Biochemist: A lone tryptophan sits on a strand beside a run of acidic residues in our target, the biotin carboxyl carrier subunit of acetyl-CoA carboxylase from an unclassified Roseovarius. The binder is an antibody Fv.

The target sequence is: MARTEITATVTGSVWEVPVSVGDSVLEGDELVVAEAMKMEIAIAATVSGTVVELRVAKDDEIEEGAVIAVIES

The starting design is: VH: EVQLVQSGAELKKPGESLKISCKASGYDFIRQRFVWVRQMPGEGLEWMGSILTSNSSARYSLSFEGRVTFSVDKSTTTAYLQWSSLKVSDSAIYYCARRGQNVRERGRFYPWGQGTLVTVSS VL: DIVMTQSPSSLSASVGDRVTITCRASQSIGNDLNWYQQKPGKAPKVLIYAASNLQSGIPSRFSGSGSGSHFTLTISSLQPEDFATYYCQESMQPPTVTFGQGTKVEIK

Co-folded model of the target and the binder:
């Protein structure tokens, strides 16, 4: 089984977290939606699998490069 | 196949409350963003806001914030649009639509419900 | 806020005509633009997504082009069922999704 770290692509605040730990996701599914510079930026799964870690919640501040979720495939 | 079926037309008086529904059929539909769109008679499409089915988190356009409430029942896969006190100016057709949460869908609204006509007159 | 401006607001055309509808965004939106068709009394239907991709089930006479702030929808040979109102939509900027004002295509 492989574990893939999903990292933030922007610095900003978390607007929406449409998944929970234990969810099955497909590649491209939105994991976190951030607001940066008045824009909605989706941070998506890069592989299909199960969300085994979720390190951010709505209204958290995030920094580019930080691991926000882990997918097990 | 995913379909959205909205509740039937409503004839209401000013000051009355109203809750209209949008039922999704599709077993893998739980993690979705539903949107509500108003179309006033003879006018274009107006985005009212959205709600996530997973956690009931709603976002409202500035024109509608405080005027309506969105809600979702995950067990019946139904989204709701609600007014606490209708005005004559709320007379319009109201659509629900799905905005999926996969980047490959490119933010398109698909599918749409058939619309619910709301008429508010004294 | 991004303002979406369609032109023309209406047009009259005959069956068989080539029809072009334009949509201008007030700032660059890349290719985050979708096109919808709406017939009277019916819900809108997606035709084109991401500027140029044809939705499954939509006839190939419909095509989209453009990027940045200038976009076009083309109907290469207008059919009787194509008389409708057409909307462009951008879906990039929170908290709002912005539609164009619509273009009504009528029988000449």
């Amino acid at each position: 089984m492989a574990r893939t770290e999903i990292t933030a692509t922007v610095t900003g605040s978390v607007w929406e977290v449409p998944v929970s730990v234990g969810d099955s996701v497909l590649e491209g599914d939105e994991l976190v939606v951030a607001e940066a510079m008045k824009m909605e930026i989706a941070i998506a799964a890069t592989v299909s699998g199960t969300v085994v870690e979720l390190r951010v919640a709505k209204d958290d501040e995030i920094e580019e490069g930080a691991v926000i979720a882990v997918i097990e495939s | 196949e995913v379909q959205l079926v909205q509740s039937g037309a409503e004839l209401k008086k000013p000051g009355e409350s109203l809750k209209i529904s949008c039922k999704a059929s599709g077993y893998d539909f739980i993690r979705q963003r539903f949107v509500w769109v108003r179309q006033m008679p003879g006018e274009g499409l107006e985005w009212m806001g959205s709600i996530l089915t997973s956690n009931s988190s709603a976002r409202y356009s500035l024109s509608f914030e405080g005027r309506v409430t969105f809600s979702v029942d995950k067990s019946t896969t139904t989204a709701y649009l609600q007014w606490s006190s209708l005005k004559v100016s709320d007379s319009a057709i109201y659509y629900c639509a799905r905005r999926g949460q996969n980047v490959r869908e490119r933010g398109r609204f698909y599918p749409w419900g058939q619309g619910t006509l709301v008429t508010v007159s004294s | 806020d991004i303002v979406m401006t369609q032109s023309p607001s209406s047009l009259s055309a005959s069956v068989g005509d080539r029809v072009t509808i334009t949509c201008r965004a007030s700032q660059s939106i890349g290719n985050d633009l979708n096109w919808y068709q709406q017939k009277p009394g019916k819900a809108p239907k997606v035709l084109i997504y991401a500027a140029s991709n044809l939705q499954s089930g939509i006839p190939s006479r419909f095509s989209g082009s453009g990027s940045g702030s200038h976009f076009t929808l083309t109907i290469s040979s207008l059919q009787p069922e194509d008389f409708a109102t057409y909307y462009c939509q951008e879906s990039m900027q929170p908290p709002t999704v912005t539609f164009g004002q619509g273009t009504k295509v009528e029988i000449k």

How do they meet?

Structural biologist: All structures here are predictions, and each effect comes from comparing computed interfaces rather than from measurement. Numbering is sequential along each chain; residues without a heavy or light label are the target's. Heavy Arg31 forms salt bridges with Asp23 and Asp29, heavy Arg33 with Glu16 and Glu30, and heavy Arg104 with Glu27. Heavy Arg59 lies against that tryptophan, Trp15.

Biochemist: What does the first replacement, light Met92Ser, do?

Structural biologist: It gives a much poorer predicted binder. This CDR-L3 methionine rests against Met39, and with serine the antibody finds no reliable placement. Serine is probably too short and polar to preserve that hydrophobic contact.

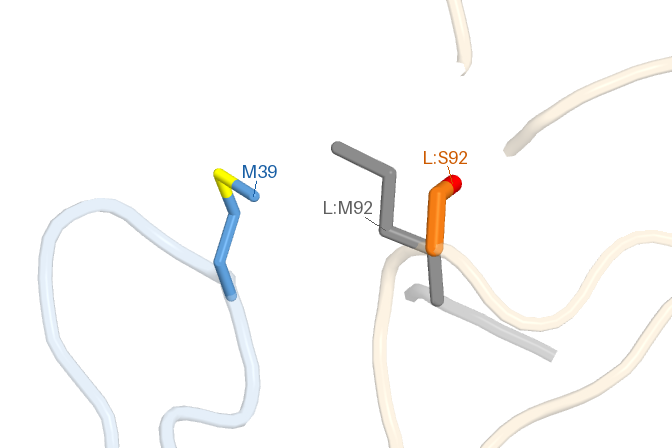
Light Met92Ser is overlaid on the earlier pose near Met39, with the old side chain gray, the new one orange and the target blue. Only one of the repeated predictions is pictured each time, with dashes for its possible hydrogen bonds; the text goes by what most predictions agree on, which may be fewer bonds.

Biochemist: And heavy Ser54Trp + Ser57Arg, in CDR-H2?

Structural biologist: The pair ranks far worse. Heavy Ser54 hydrogen-bonds to the Pro18 backbone, while heavy Ser57 grazes Lys58. The variant has no dependable pose. Bulk or charge repulsion could be responsible, but the two effects aren't separated.

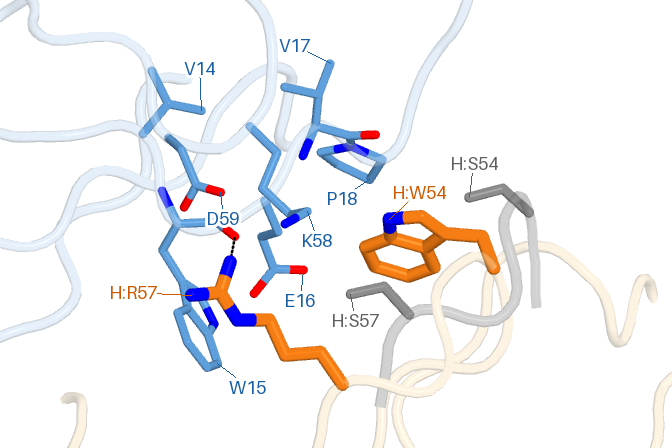
Heavy Ser54Trp + Ser57Arg is shown with Trp15, Glu16, Pro18 and Lys58.

Biochemist: What about heavy Thr53Pro + heavy Ser57Arg + light Gln93Gly?

Structural biologist: That is expected to hurt badly. Heavy Thr53 has no lasting target contact and light Gln93 only brushes Lys38, yet the pose becomes uncertain. Proline might distort CDR-H2, or arginine might repel Lys58.

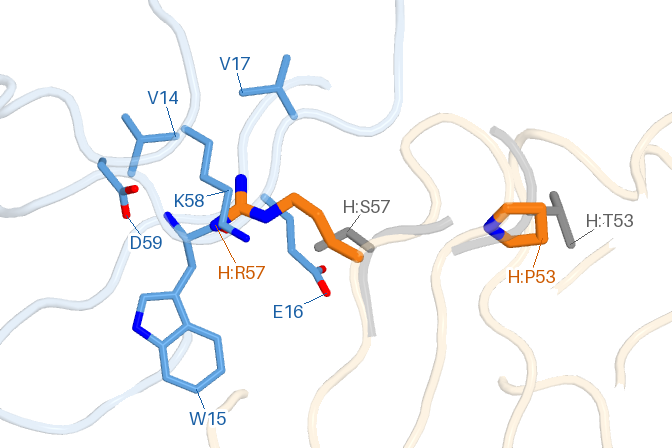
Heavy Ser57Arg + Thr53Pro is overlaid on the earlier pose near Glu16, Val17 and Lys58.

Biochemist: How does heavy Gln101Arg + light Gln93Gly fare?

Structural biologist: It ranks better and becomes the current lead. In CDR-H3, heavy Arg101 keeps glutamine's backbone hydrogen bond with Glu30 and adds a bond to the Pro18 backbone. Light Gly93 merely skims Lys38, Met39 and Glu40. Elsewhere, heavy Arg99 gains a salt bridge with Glu40 and heavy Ser57 bonds to Lys58. Either replacement could be responsible.

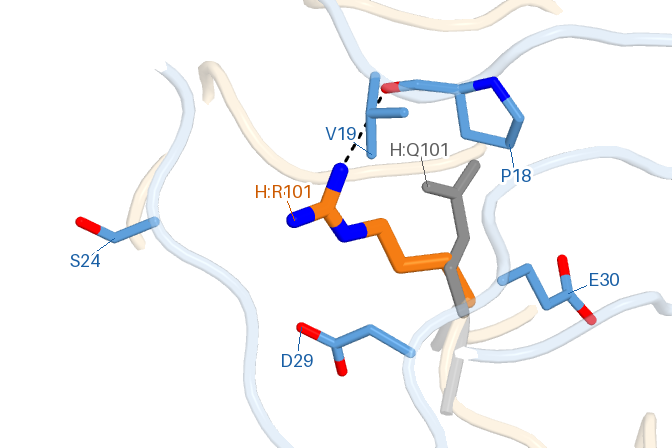
Heavy Gln101Arg is shown with Pro18, Asp29 and Glu30.

Biochemist: And heavy Ser50Thr + Asn102Pro on that lead?

Structural biologist: The result is a far poorer predicted binder. Heavy Ser50's hydrogen bond to Glu16 disappears, as do heavy Asn102's bonds to Asp29 and the Glu27 backbone. Proline, which cannot donate such bonds, lies against Glu30 and Glu40 instead. The antibody shifts, and heavy Arg33 trades two salt bridges for one with Glu40.

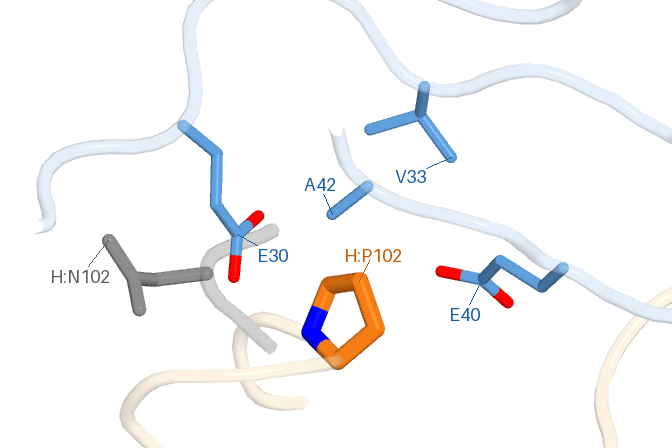
Heavy Asn102Pro is shown near Glu30 and Glu40, with the old binder overlaid on the new pose.

Biochemist: What happens with heavy Asn55Asp + light Gly93Lys + light Pro95Gln?

Structural biologist: It ranks far worse, with no credible pose. In the current lead, heavy Asn55 and light Gly93 make only glancing contacts, but light Pro95 sits against Trp15. Polar glutamine may suit that ring poorly, though all three replacements remain suspects.

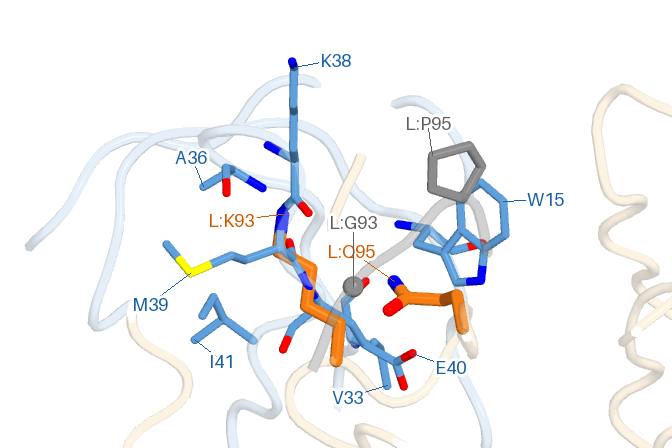
Light Pro95Gln + Gly93Lys is overlaid on the earlier pose near Trp15, Lys38 and Glu40.

Biochemist: And light Pro95Leu alone?

Structural biologist: It is expected to help, and is carried forward. Leucine keeps the Trp15 contact, reaches Val33 and Glu40, and hydrogen-bonds to Glu40 through its backbone, whose amide hydrogen proline lacks. The pose shifts, bringing light Pro94 against Val33 and Ile41, while round four's heavy Arg99 and heavy Ser57 bonds disappear. Fuller hydrophobic packing plausibly outweighs those losses.

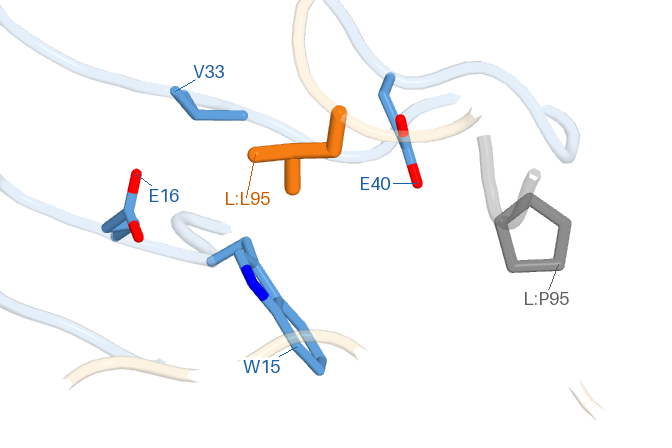
Light Pro95Leu is shown with Trp15, Val33 and Glu40, with the old binder overlaid on the new pose.

Biochemist: What does heavy Ser54Trp do by itself?

Structural biologist: It makes a much poorer predicted binder. Serine only grazes Pro18 in this lead, whereas tryptophan touches and hydrogen-bonds to Ser20. Light Pro94 loses its Ile41 contact, but the contacts don't clearly explain so large a drop.

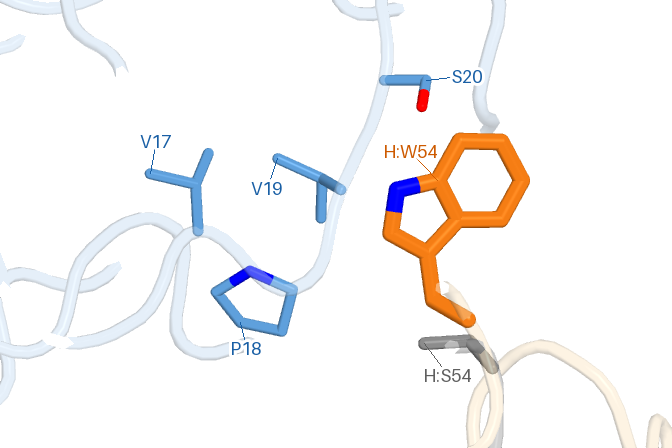
Heavy Ser54Trp is shown with Pro18, Val19 and Ser20.

Biochemist: How about heavy Asn55Gly + light Gly93His?

Structural biologist: Together they are expected to hurt greatly. The original residues scarcely reach Val17 and Glu40, respectively, yet the variant has no convincing placement. Altered loop shape is a possible cause; lost contacts explain little.

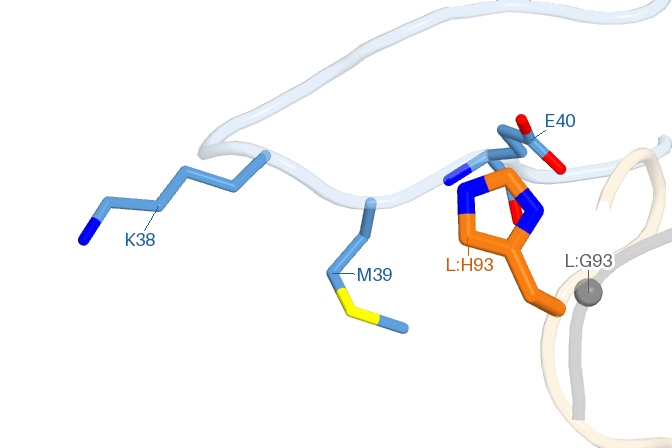
Light Gly93His is overlaid on the earlier pose near Lys38, Met39 and Glu40.

Biochemist: And light Leu95Glu?

Structural biologist: That ranks far worse and leaves the pose unresolved. Leucine lies against Trp15, Val33 and Glu40. Glutamate would put negative charge on a hydrophobic patch beside another carboxylate, probably an unfavorable arrangement on both counts.

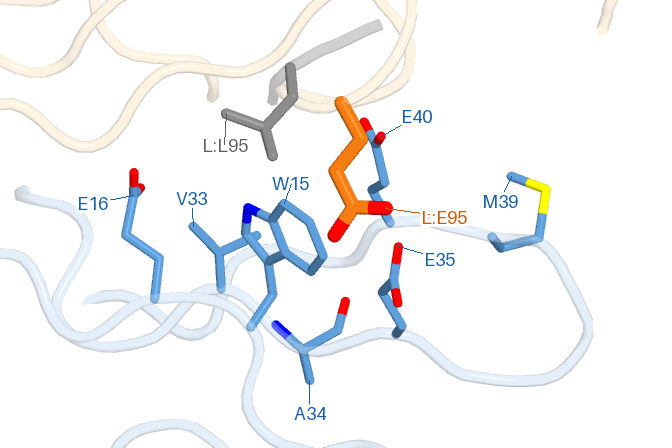
Light Leu95Glu is overlaid on the earlier pose near Trp15, Val33 and Glu40.

Biochemist: What comes of heavy Arg101Ser + light Pro94Thr + light Thr96Ser?

Structural biologist: This is a better predicted binder and becomes the current lead. Light Thr94 keeps proline's contacts except Ile41, pairs backbone to backbone with Glu40, and adds hydrogen bonds to the Glu40 and Ala42 backbones. Light Ser96 retains a bond to Glu40, although the backbone bonds from light positions 95 and 96 go. Heavy Ser101 releases Pro18 but keeps backbone pairing with Glu30, and heavy Asn55 now bonds to the Val17 backbone. Threonine looks well suited to this strand edge, but its contribution isn't isolated.

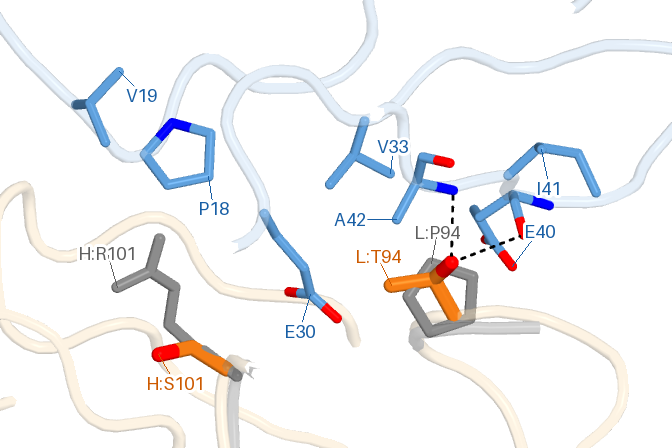
Light Pro94Thr + heavy Arg101Ser is shown with Pro18, Glu30, Glu40 and Ala42.

Biochemist: And heavy Asn55Asp + heavy Arg104Ser + light Thr94Val?

Structural biologist: The combination ranks far worse. Heavy Asp55 loses the Val17 bond, and heavy Ser104 gives up the Glu27 salt bridge, touching Gly28 instead. Light Val94 keeps the backbone pairing and adds Ile41, but lacks a hydroxyl and loses threonine's other bonds to Glu40 and Ala42.

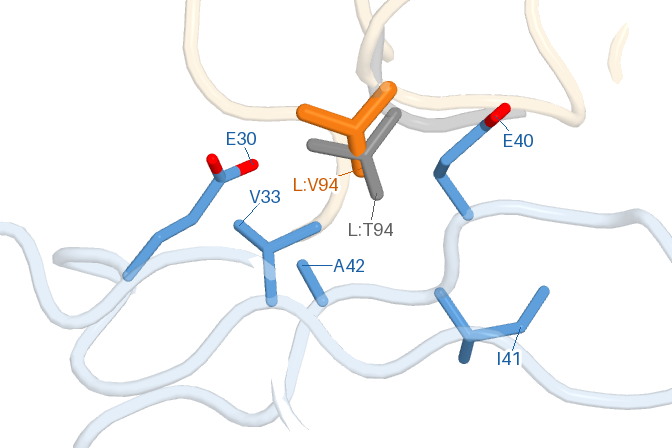
Light Thr94Val is shown with Val33, Glu40, Ile41 and Ala42.

Biochemist: What about heavy Ser54Trp + light Thr94Val?

Structural biologist: Predicted binding is much poorer. Tryptophan exchanges serine's hydrogen bond to the Pro18 backbone for packing against Pro18 and Val19, and heavy Asn55 loses its Val17 bond. Valine again lacks threonine's extra bonds, and also leaves Val33.

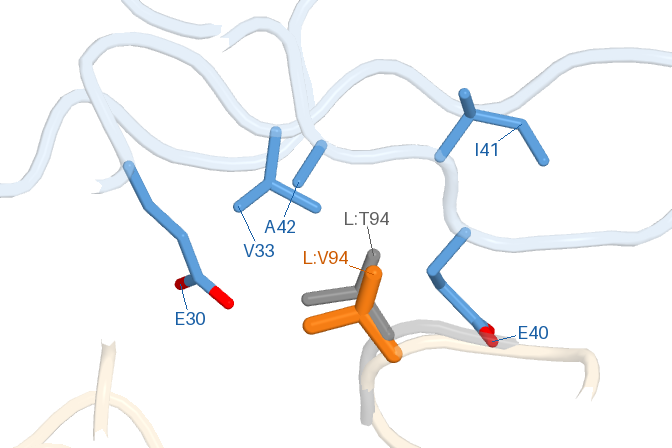
Light Thr94Val is shown near Glu40, Ile41 and Ala42.

Biochemist: And heavy Ser54Trp alone on this lead?

Structural biologist: It is expected to hurt severely. Serine's bond to Pro18 gives way to an uncertain pose. Every design with this tryptophan ranks far worse, suggesting that the position accommodates bulk poorly.

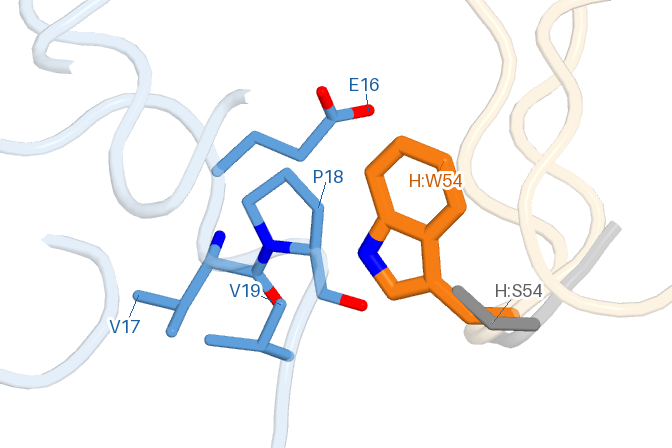
Heavy Ser54Trp is overlaid on the earlier pose near Val17, Pro18 and Val19.

Biochemist: How does heavy Asn55Asp + light Thr94Val compare?

Structural biologist: It ranks worse than the current lead. Aspartate, unable to donate asparagine's side-chain hydrogen bond, only brushes Val17. Valine again loses threonine's extra bonds, and light Ser96 releases Glu40. The drop is smaller than in round twelve, which also includes heavy Arg104Ser, so that arginine's salt bridge probably matters.

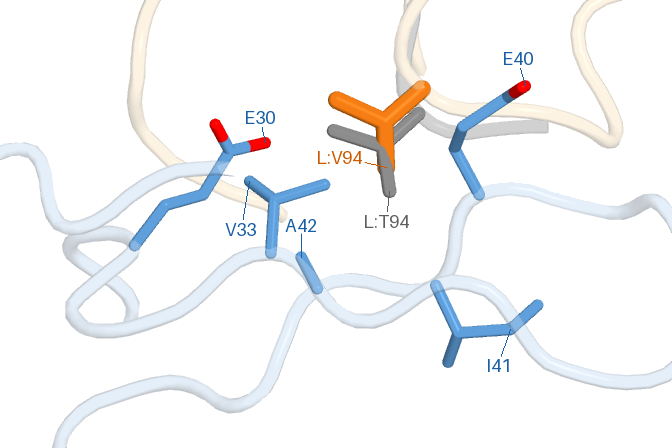
Light Thr94Val is shown beside Val33, Glu40 and Ala42.

Biochemist: Which design comes out best overall?

Structural biologist: The one from round eleven, which ranks far better than the start and has a confidently predicted interface. It carries heavy Gln101Ser and light Gln93Gly + Pro94Thr + Pro95Leu + Thr96Ser.

Its sequence is: VH: EVQLVQSGAELKKPGESLKISCKASGYDFIRQRFVWVRQMPGEGLEWMGSILTSNSSARYSLSFEGRVTFSVDKSTTTAYLQWSSLKVSDSAIYYCARRGSNVRERGRFYPWGQGTLVTVSS VL: DIVMTQSPSSLSASVGDRVTITCRASQSIGNDLNWYQQKPGKAPKVLIYAASNLQSGIPSRFSGSGSGSHFTLTISSLQPEDFATYYCQESMGTLSVTFGQGTKVEIK

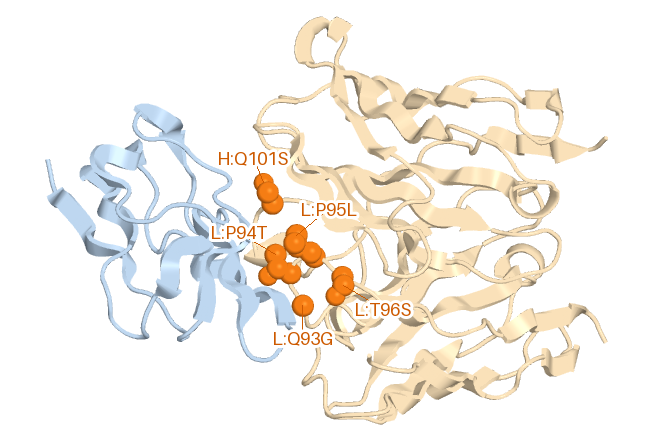
The final complex shows the target in pale blue, the binder in pale orange and side chains differing from the start as orange spheres.

Biochemist: So what does this target want from a binder?

Structural biologist: The predictions favor positive charge facing its acidic residues: heavy Arg31, Arg33 and Arg104, plus heavy Arg59, which ends up pairing with Glu40. They favor hydrophobic side chains at light 92, against Met39, and light 95, against Trp15 and Val33.

Exposed target backbone appears to suit small hydrogen-bonding residues: light Thr94 along Glu40 and Ala42, heavy Ser54 at Pro18, heavy Asn55 at Val17 and heavy Asn102 at Glu27. Heavy positions 101 and 103 add main-chain pairing with Glu30 and Gly28.

The clearest things to avoid are tryptophan at heavy 54, serine at light 92 and glutamate at light 95. The predictions also disfavor aspartate at heavy 55, arginine at heavy 57, proline at heavy 102, serine at heavy 104 and valine at light 94, though those appear only in combinations.